# Mutating a minibinder against an SRPBCC family protein

The target was an SRPBCC family protein from Gammaproteobacteria, or possibly one domain of it. Its site combined a hydrophobic helical stretch with neighboring strands and loops bearing prolines, aromatic residues and lysines.

Target sequence: MFNIRVERTINKPIDIVFAMLSEHENYQSFPGVDSSTLLEPGDNEKNGIGALRQVKLGPVVLKERIVAFMRPTLMEYRIEHSKPFKFVHELGQITLSEKDGKTDVVWISKGYIATPILGRLVLDPMINSQGAKGFASILKAIDRAS

Starting minibinder, 94 residues: GLDDVDVTVTNATVTFFDNGVEIRLRLTITHDGRSRTYDVTLIFDPNIDEDEEPEVEKDADDDDVLSEVLRAMVTDDDGEPLGLKKLVVRPHRN

Computed backbone of the complex, before any changes:
Amino acid sequence: MFNIRVERTINKPIDIVFAMLSEHENYQSFPGVDSSTLLEPGDNEKNGIGALRQVKLGPVVLKERIVAFMRPTLMEYRIEHSKPFKFVHELGQITLSEKDGKTDVVWISKGYIATPILGRLVLDPMINSQGAKGFASILKAIDRAS
Amino acid sequence: GLDDVDVTVTNATVTFFDNGVEIRLRLTITHDGRSRTYDVTLIFDPNIDEDEEPEVEKDADDDDVLSEVLRAMVTDDDGEPLGLKKLVVRPHRN
Repeated sequence: MFNIRVERTINKPIDIVFAMLSEHENYQSFPGVDSSTLLEPGDNEKNGIGALRQVKLGPVVLKERIVAFMRPTLMEYRIEHSKPFKFVHELGQITLSEKDGKTDVVWISKGYIATPILGRLVLDPMINSQGAKGFASILKAIDRAS
Repeated sequence: GLDDVDVTVTNATVTFFDNGVEIRLRLTITHDGRSRTYDVTLIFDPNIDEDEEPEVEKDADDDDVLSEVLRAMVTDDDGEPLGLKKLVVRPHRN
């Protein structure tokens, strides 16, 4: 099982940080993200609830559905389809709060790789460490953006 | 079944390429008080056609326990095949 929690205080207003985190097709500007394509727009807002994005992270391809969207404080997503491994995704959540003109971000991801031997022994630990590094790198890139 | 089989994985490394994931590991299988150790390389490809057969290089005696463990490593929890492109299995030496 992987259980990722990454936090960063970003020196930007909350509306700016949320916009950068919710602009799905701009994720390819972040380190480690090869592409991010909006396959289906959201029900009411293009990037909001119901949006389906395909994110390519090297050889890993994820299709993620936005399942909660409360501008500017909350976005939740779930992995609905993945290759080459089967992700069972229990929670994908980004929360934002504003303090003194800065934005506190918490990024959580929980789940497991549904493969009897490789999942528990090899892939879940790898996802836990590399996923945390990936989230931290994205938040760092947002903090440093002009 | 695998009820009386003990499986241990050591020395696992995962390498990401543009179009594949390579996993190298040492697999130890203990069954009926006997242990055998193998060096295993698996390559998974997100774009492989589900009808495409993987390349298999298995330099080990075929037995039912090894075959069942290898099958479990390359299928999901519903028994559906993952995108395996290549499997290399060799008996571990040293």

Binder V7, V9, A12, V14, I23 and M73 initially lay against the target stretch from I117 to M126. Binder F16, V21, F44 and P46 covered the region around target P59, P84 and F85, and the binder's acidic D76–D78 loop met target K86. All structures and binding effects here, however plausible, were computed rather than measured.

## 1. V21→A and F44→L

The candidate carrying V21→A and F44→L was predicted to bind much more weakly than the running best, then the starting design. Binder V21 had rested on target P59 and F85, whereas alanine only grazed P59. Leucine at 44 kept target F85 but lost P84 and L118, and binder D77 lost its salt bridge to target K86. Shrinking both side chains probably left the hydrophobic patch underfilled.

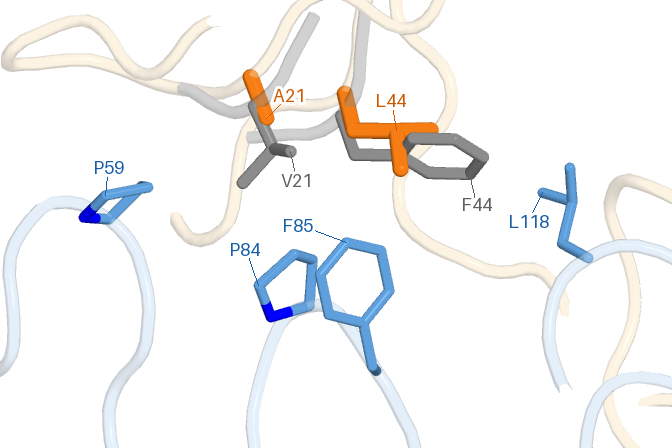
F44→L and V21→A, with old side chains in gray, new ones in orange, and target P59, P84, F85 and L118 in blue. In every panel, a dashed line is a polar contact in that particular model; the text counts only contacts that most of the models share.

## 2. A72→E and D77→N

In the modelled complex, the A72→E and D77→N candidate bound less favorably than the running best. E72, on the binder's helix, leaned on target P116. Binder N77 kept the backbone hydrogen bond to target A114 but, being neutral, could not form the salt bridge to K86. Either change in charge could have been responsible.

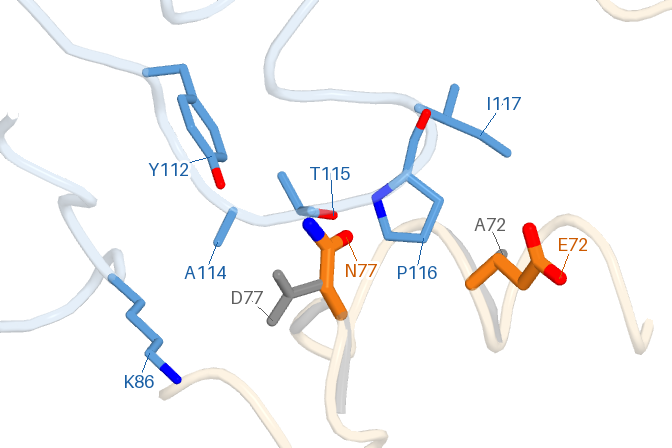
D77→N and A72→E beside target K86, A114, T115 and P116.

## 3. F16→R and D77→E

Together, F16→R and D77→E reduced predicted affinity. Binder F16, on strand 2, had covered target P59, V60 and M126; arginine kept only P59 and added a hydrogen bond to Q130. The longer E77 exchanged the salt bridge to target K86 for a hydrogen bond to Y112. The new polar bonds apparently did not repay what was lost.

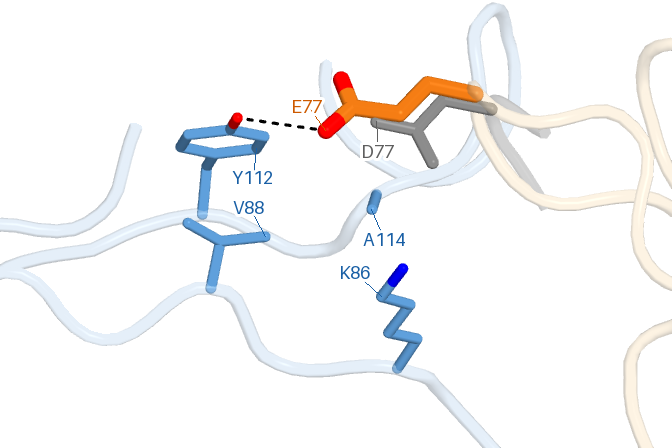
D77→E with target K86, V88, Y112 and A114.

## 4. V21→A and A72→L

Following V21→A and A72→L, the complex showed impaired predicted binding. Binder L72 settled against target P116 and I117, which alanine had hardly reached. However, binder A21 lost target F85, and the salt bridge from binder D77 to target K86 disappeared. Those losses may have outweighed the added packing.

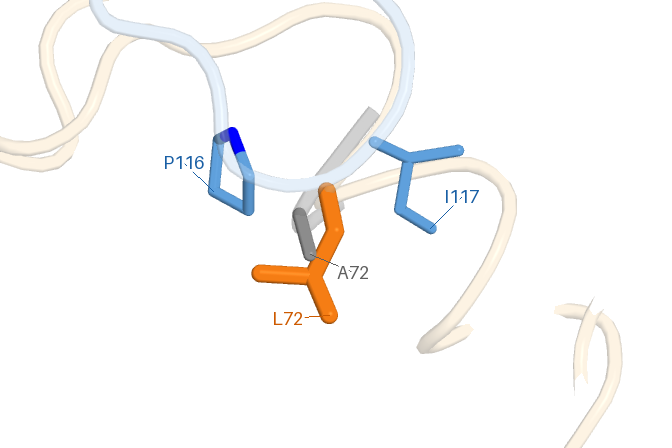
A72→L next to target P116 and I117.

## 5. A12→M and L42→I

For A12→M with L42→I, computed binding was much weaker than that of the running best. Methionine in the binder's loop kept target V122 and added L121, while residue 42 on strand 4 only brushed target L118 before and after. These contacts did not explain so large a drop.

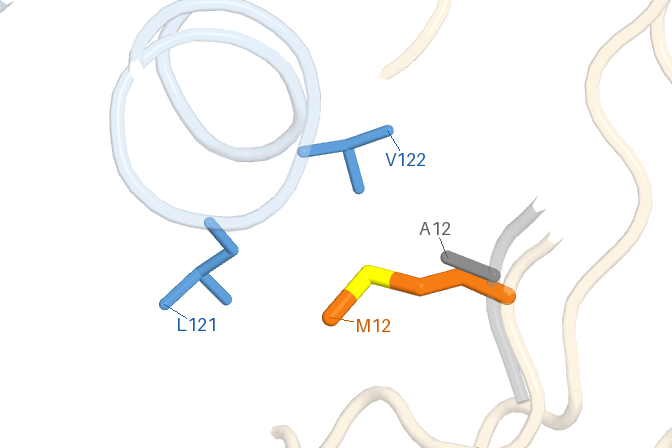
A12→M beside target L121 and V122.

## 6. V21→Q and L82→F

The V21→Q and L82→F candidate was modelled to bind far less favorably than the running best. It could not be placed reliably on the target, so its contacts were unknown. Binder V21 and L82 had both touched target F85, and a polar amide or a bulkier ring may have been hard to accommodate there.

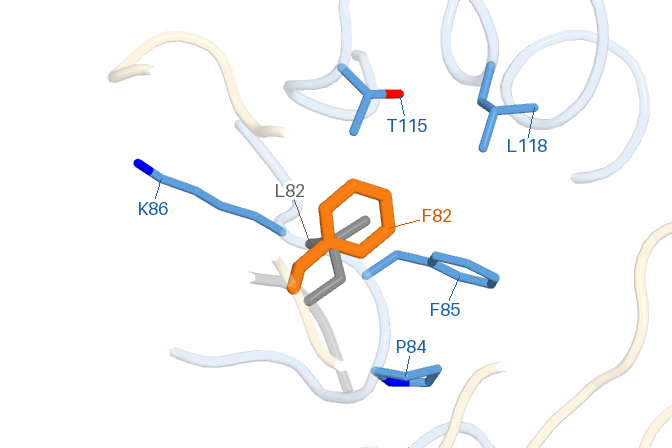
L82→F with target P84, F85, K86, T115 and L118.

## 7. A12→I and F44→L

The A12→I and F44→L mutations sharply reduced predicted affinity. Binder I12 touched target V122 as alanine had. L44 again failed to reach target L118, and binder V7 came away from target I117. Leucine seemed too small to span the patch covered by the aromatic ring, although it was never tested alone.

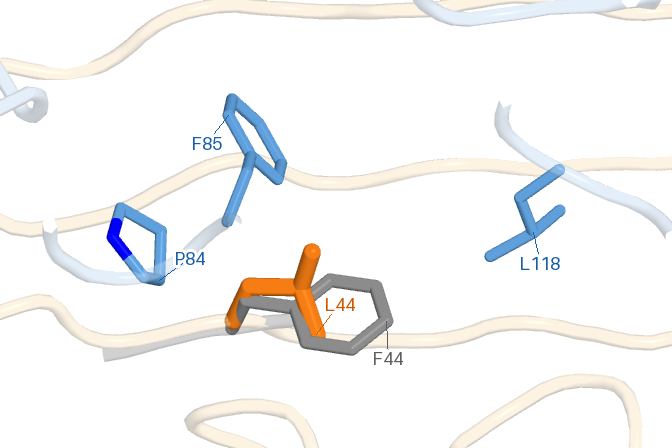
F44→L against target P84, F85 and L118.

## 8. L42→V and D77→L

After L42→V and D77→L, modelled binding was impaired. The shorter binder V42 lost even the faint contact with target L118. Binder L77 retained the backbone bond to target A114 and spread onto T115 and P116, but could not pair with K86. The extra nonpolar contact apparently offered too little in return.

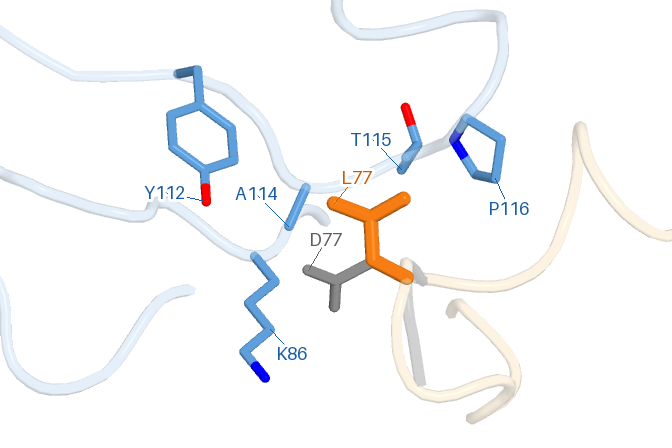
D77→L among target K86, A114, T115 and P116.

## 9. F16→M and G83→Y

With F16→M and G83→Y, predicted binding was stronger than that of the running best. Binder G83 had scarcely reached target P84, whereas tyrosine lay against both K83 and P84 of the target, plausibly covering unused surface with its ring. Binder M16 kept target P59 and M126 but lost V60. The salt bridge to target K86 passed from binder D77 to D76. Both mutations were carried forward.

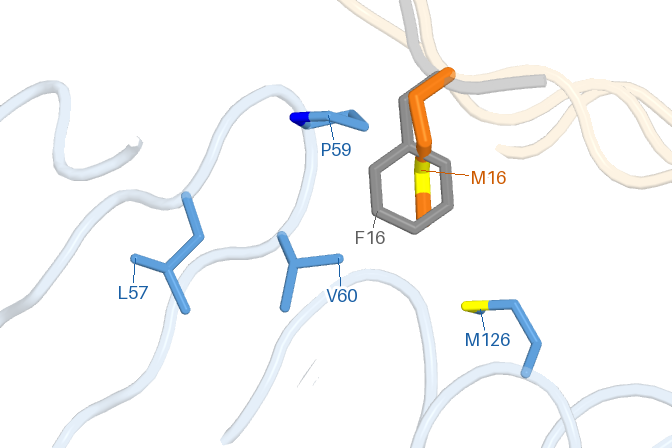
F16→M with target L57, P59, V60 and M126.

## 10. V21→A and P46→L

In the model, the V21→A and P46→L candidate bound less favorably than the new running best. Leucine in the binder's loop added target P84, but binder F44 lost that contact, and the salt bridge to target K86 reverted from binder D76 to D77. A21 once more gave up target F85, suggesting that alanine was too small for this position.

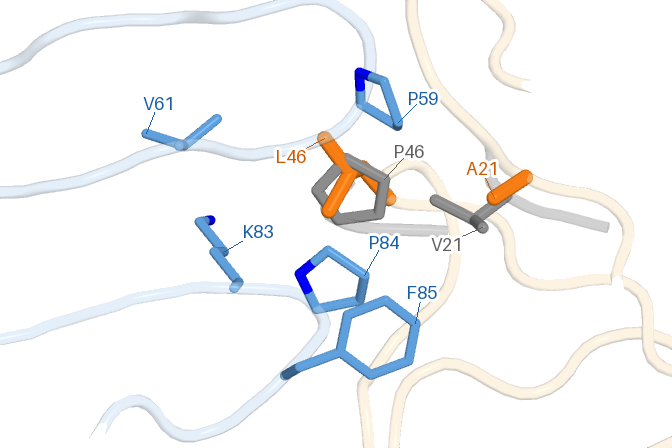
P46→L and V21→A near target P59, K83, P84 and F85.

## 11. M16→S and V21→Y

Combining M16→S with V21→Y greatly reduced expected affinity. No dependable binding arrangement emerged. Serine may have removed needed hydrophobic cover from target P59 and M126, and tyrosine may have crowded the space by target P59 and F85.

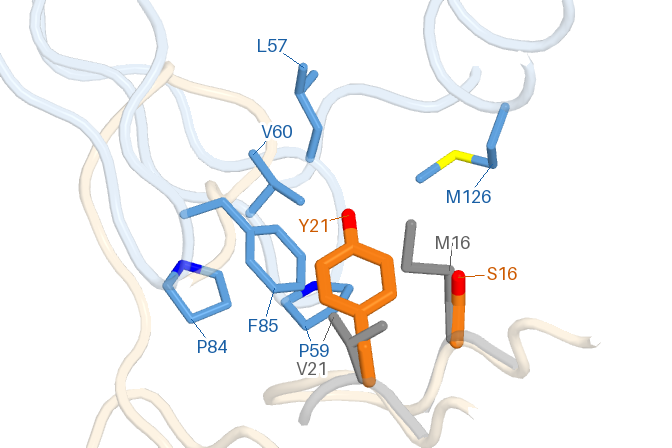
V21→Y and M16→S, with the variant laid onto the earlier design's pose, near target P59, V60, F85 and M126.

## 12. V9→E and P46→M

Following V9→E and P46→M, computed binding worsened. Binder E9 still touched target L121, placing a charge beside a hydrophobic side chain, probably at a cost. Binder M46 left target P59 and gained V61 and P84. Despite new contacts elsewhere, binder F44 lost target P84 and binder D76 lost its salt bridge. As in candidate 10, a larger residue 46 may have competed with F44.

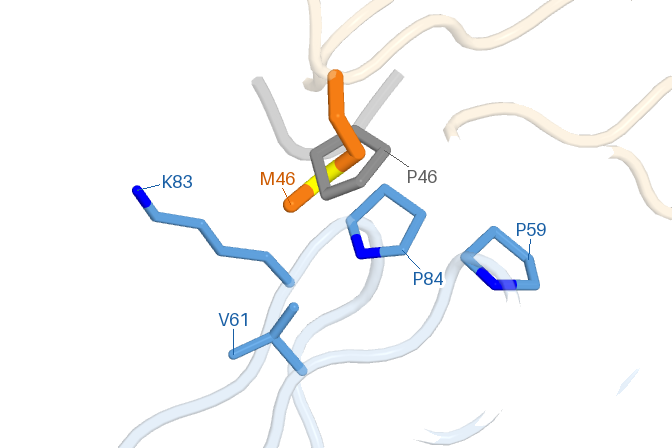
P46→M with target P59, V61, K83 and P84.

## 13. A72→M and D76→N

The candidate with A72→M and D76→N had much weaker predicted binding than the running best. Binder M72 touched target T115 and L118, but lacked the backbone hydrogen bond that A72 had made to T115. Neutral N76 lost both the salt bridge and the packing with target K86. That loss was a plausible cause, though the methionine could also have contributed.

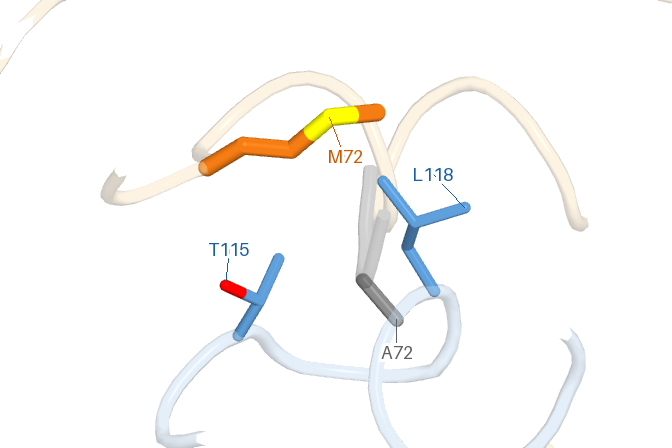
A72→M near target T115 and L118, with the old binder laid onto the new pose.

## 14. M16→F and K58→I

The M16→F and K58→I candidate was modelled to bind about as favorably as the running best, and was not kept. Restoring binder F16 recovered target V60, while binder D76 lost its salt bridge. Binder residue 58 made no lasting target contact in either form. Phenylalanine and methionine thus seemed interchangeable, pointing indirectly to binder Y83 as the likelier source of candidate 9's gain.

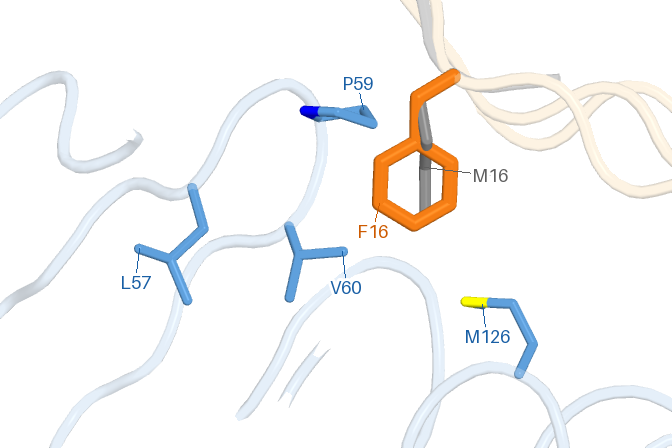
M16→F beside target L57, P59, V60 and M126.

## 15. A12→S and F44→Y

The A12→S and F44→Y pair was roughly neutral for predicted affinity, leaving the running best unchanged. Binder S12 stayed on target V122. Unlike leucine, tyrosine at 44 preserved contact with target P84, F85 and L118, consistent with this patch suiting an aromatic ring.

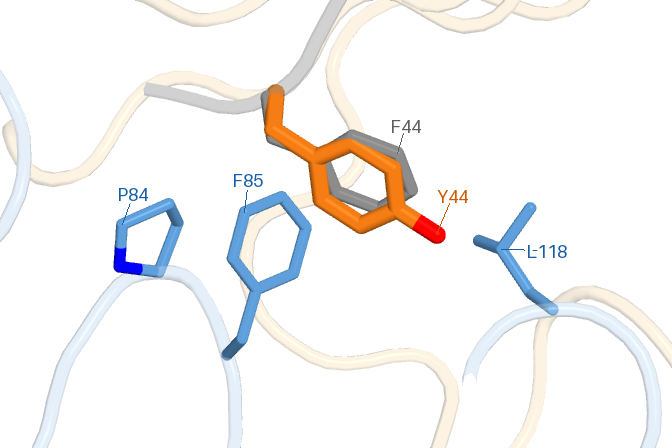
F44→Y against target P84, F85 and L118.

## 16. V9→F and D77→N

After V9→F and D77→N, the complex showed poorer predicted binding. Binder F9 reached target I117 as well as L121, but binder A12 lost target V122. N77 kept its backbone bond to target A114 and added a hydrogen bond to the T115 backbone. Binder D77 had no salt bridge to lose in this running best, and the contacts gave no clear explanation.

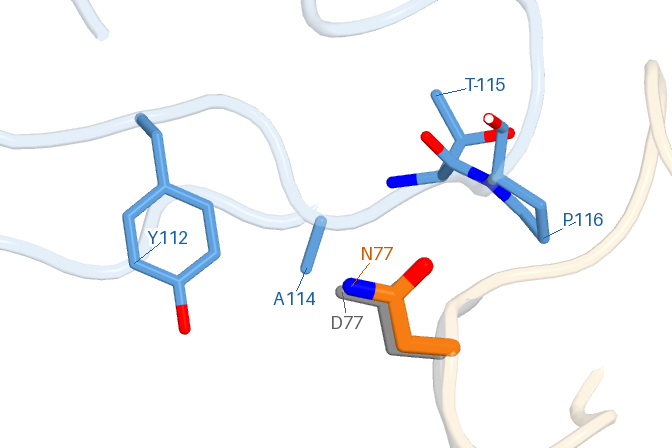
D77→N with target Y112, A114, T115 and P116.

## 17. G20→Y and A72→Q

For G20→Y with A72→Q, computed binding was stronger than that of the running best. Binder Y20, on strand 3, only skimmed target P59, as glycine had. Q72 traded the backbone bond to target T115 for packing against P116, the contact E72 had made, but without the charge. Binder L42 also closed onto target L118, and binder P46 onto target P84. The gain may have reflected a snugger overall fit and could not be assigned to either mutation. Both were kept.

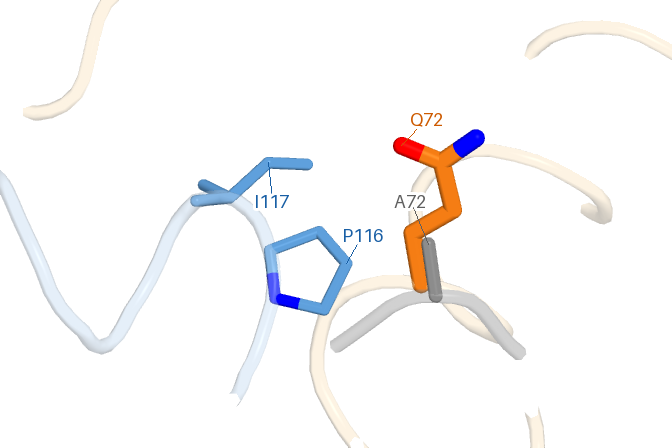
A72→Q next to target P116 and I117.

## The final design

Candidate 17 was the overall best, carrying F16→M, G20→Y, A72→Q and G83→Y. It was predicted to bind far better than the starting design, and its interface was modelled with confidence.

Final sequence: GLDDVDVTVTNATVTMFDNYVEIRLRLTITHDGRSRTYDVTLIFDPNIDEDEEPEVEKDADDDDVLSEVLRQMVTDDDGEPLYLKKLVVRPHRN

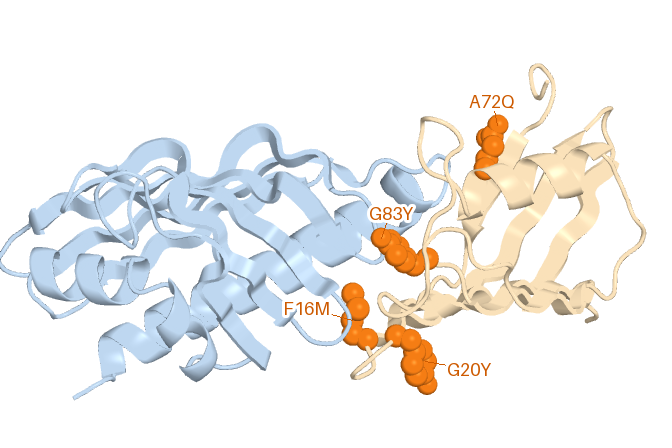
The whole final complex, with the target in pale blue, the binder in pale orange and side chains that differ from the start as orange spheres.

## What this target wanted from a binder

The predictions favored a closely fitted hydrophobic center on the binder: valine at 21 against target P59 and F85, an aromatic ring at 44 spanning target P84, F85 and L118, and methionine or phenylalanine at 16 over target P59, V60 and M126. Binder V7, V9, A12, V14, L42 and M73 covered the target's hydrophobic stretch from I117 to M126.

Around this center, they favored proline at binder position 46, a small residue at 12, and aspartates at 76–78 to meet target K86 and the A114 backbone. Predicted gains came with binder Y83 over target K83 and P84, and with binder Y20 and Q72 together.

Because mutations came in pairs, these preferences remained inferences. The changes to avoid, as far as the predictions went, were replacing binder V21, D76 or D77, putting leucine at 44 or a polar residue at 16, adding charge or bulk at 9, and enlarging 12 or 46.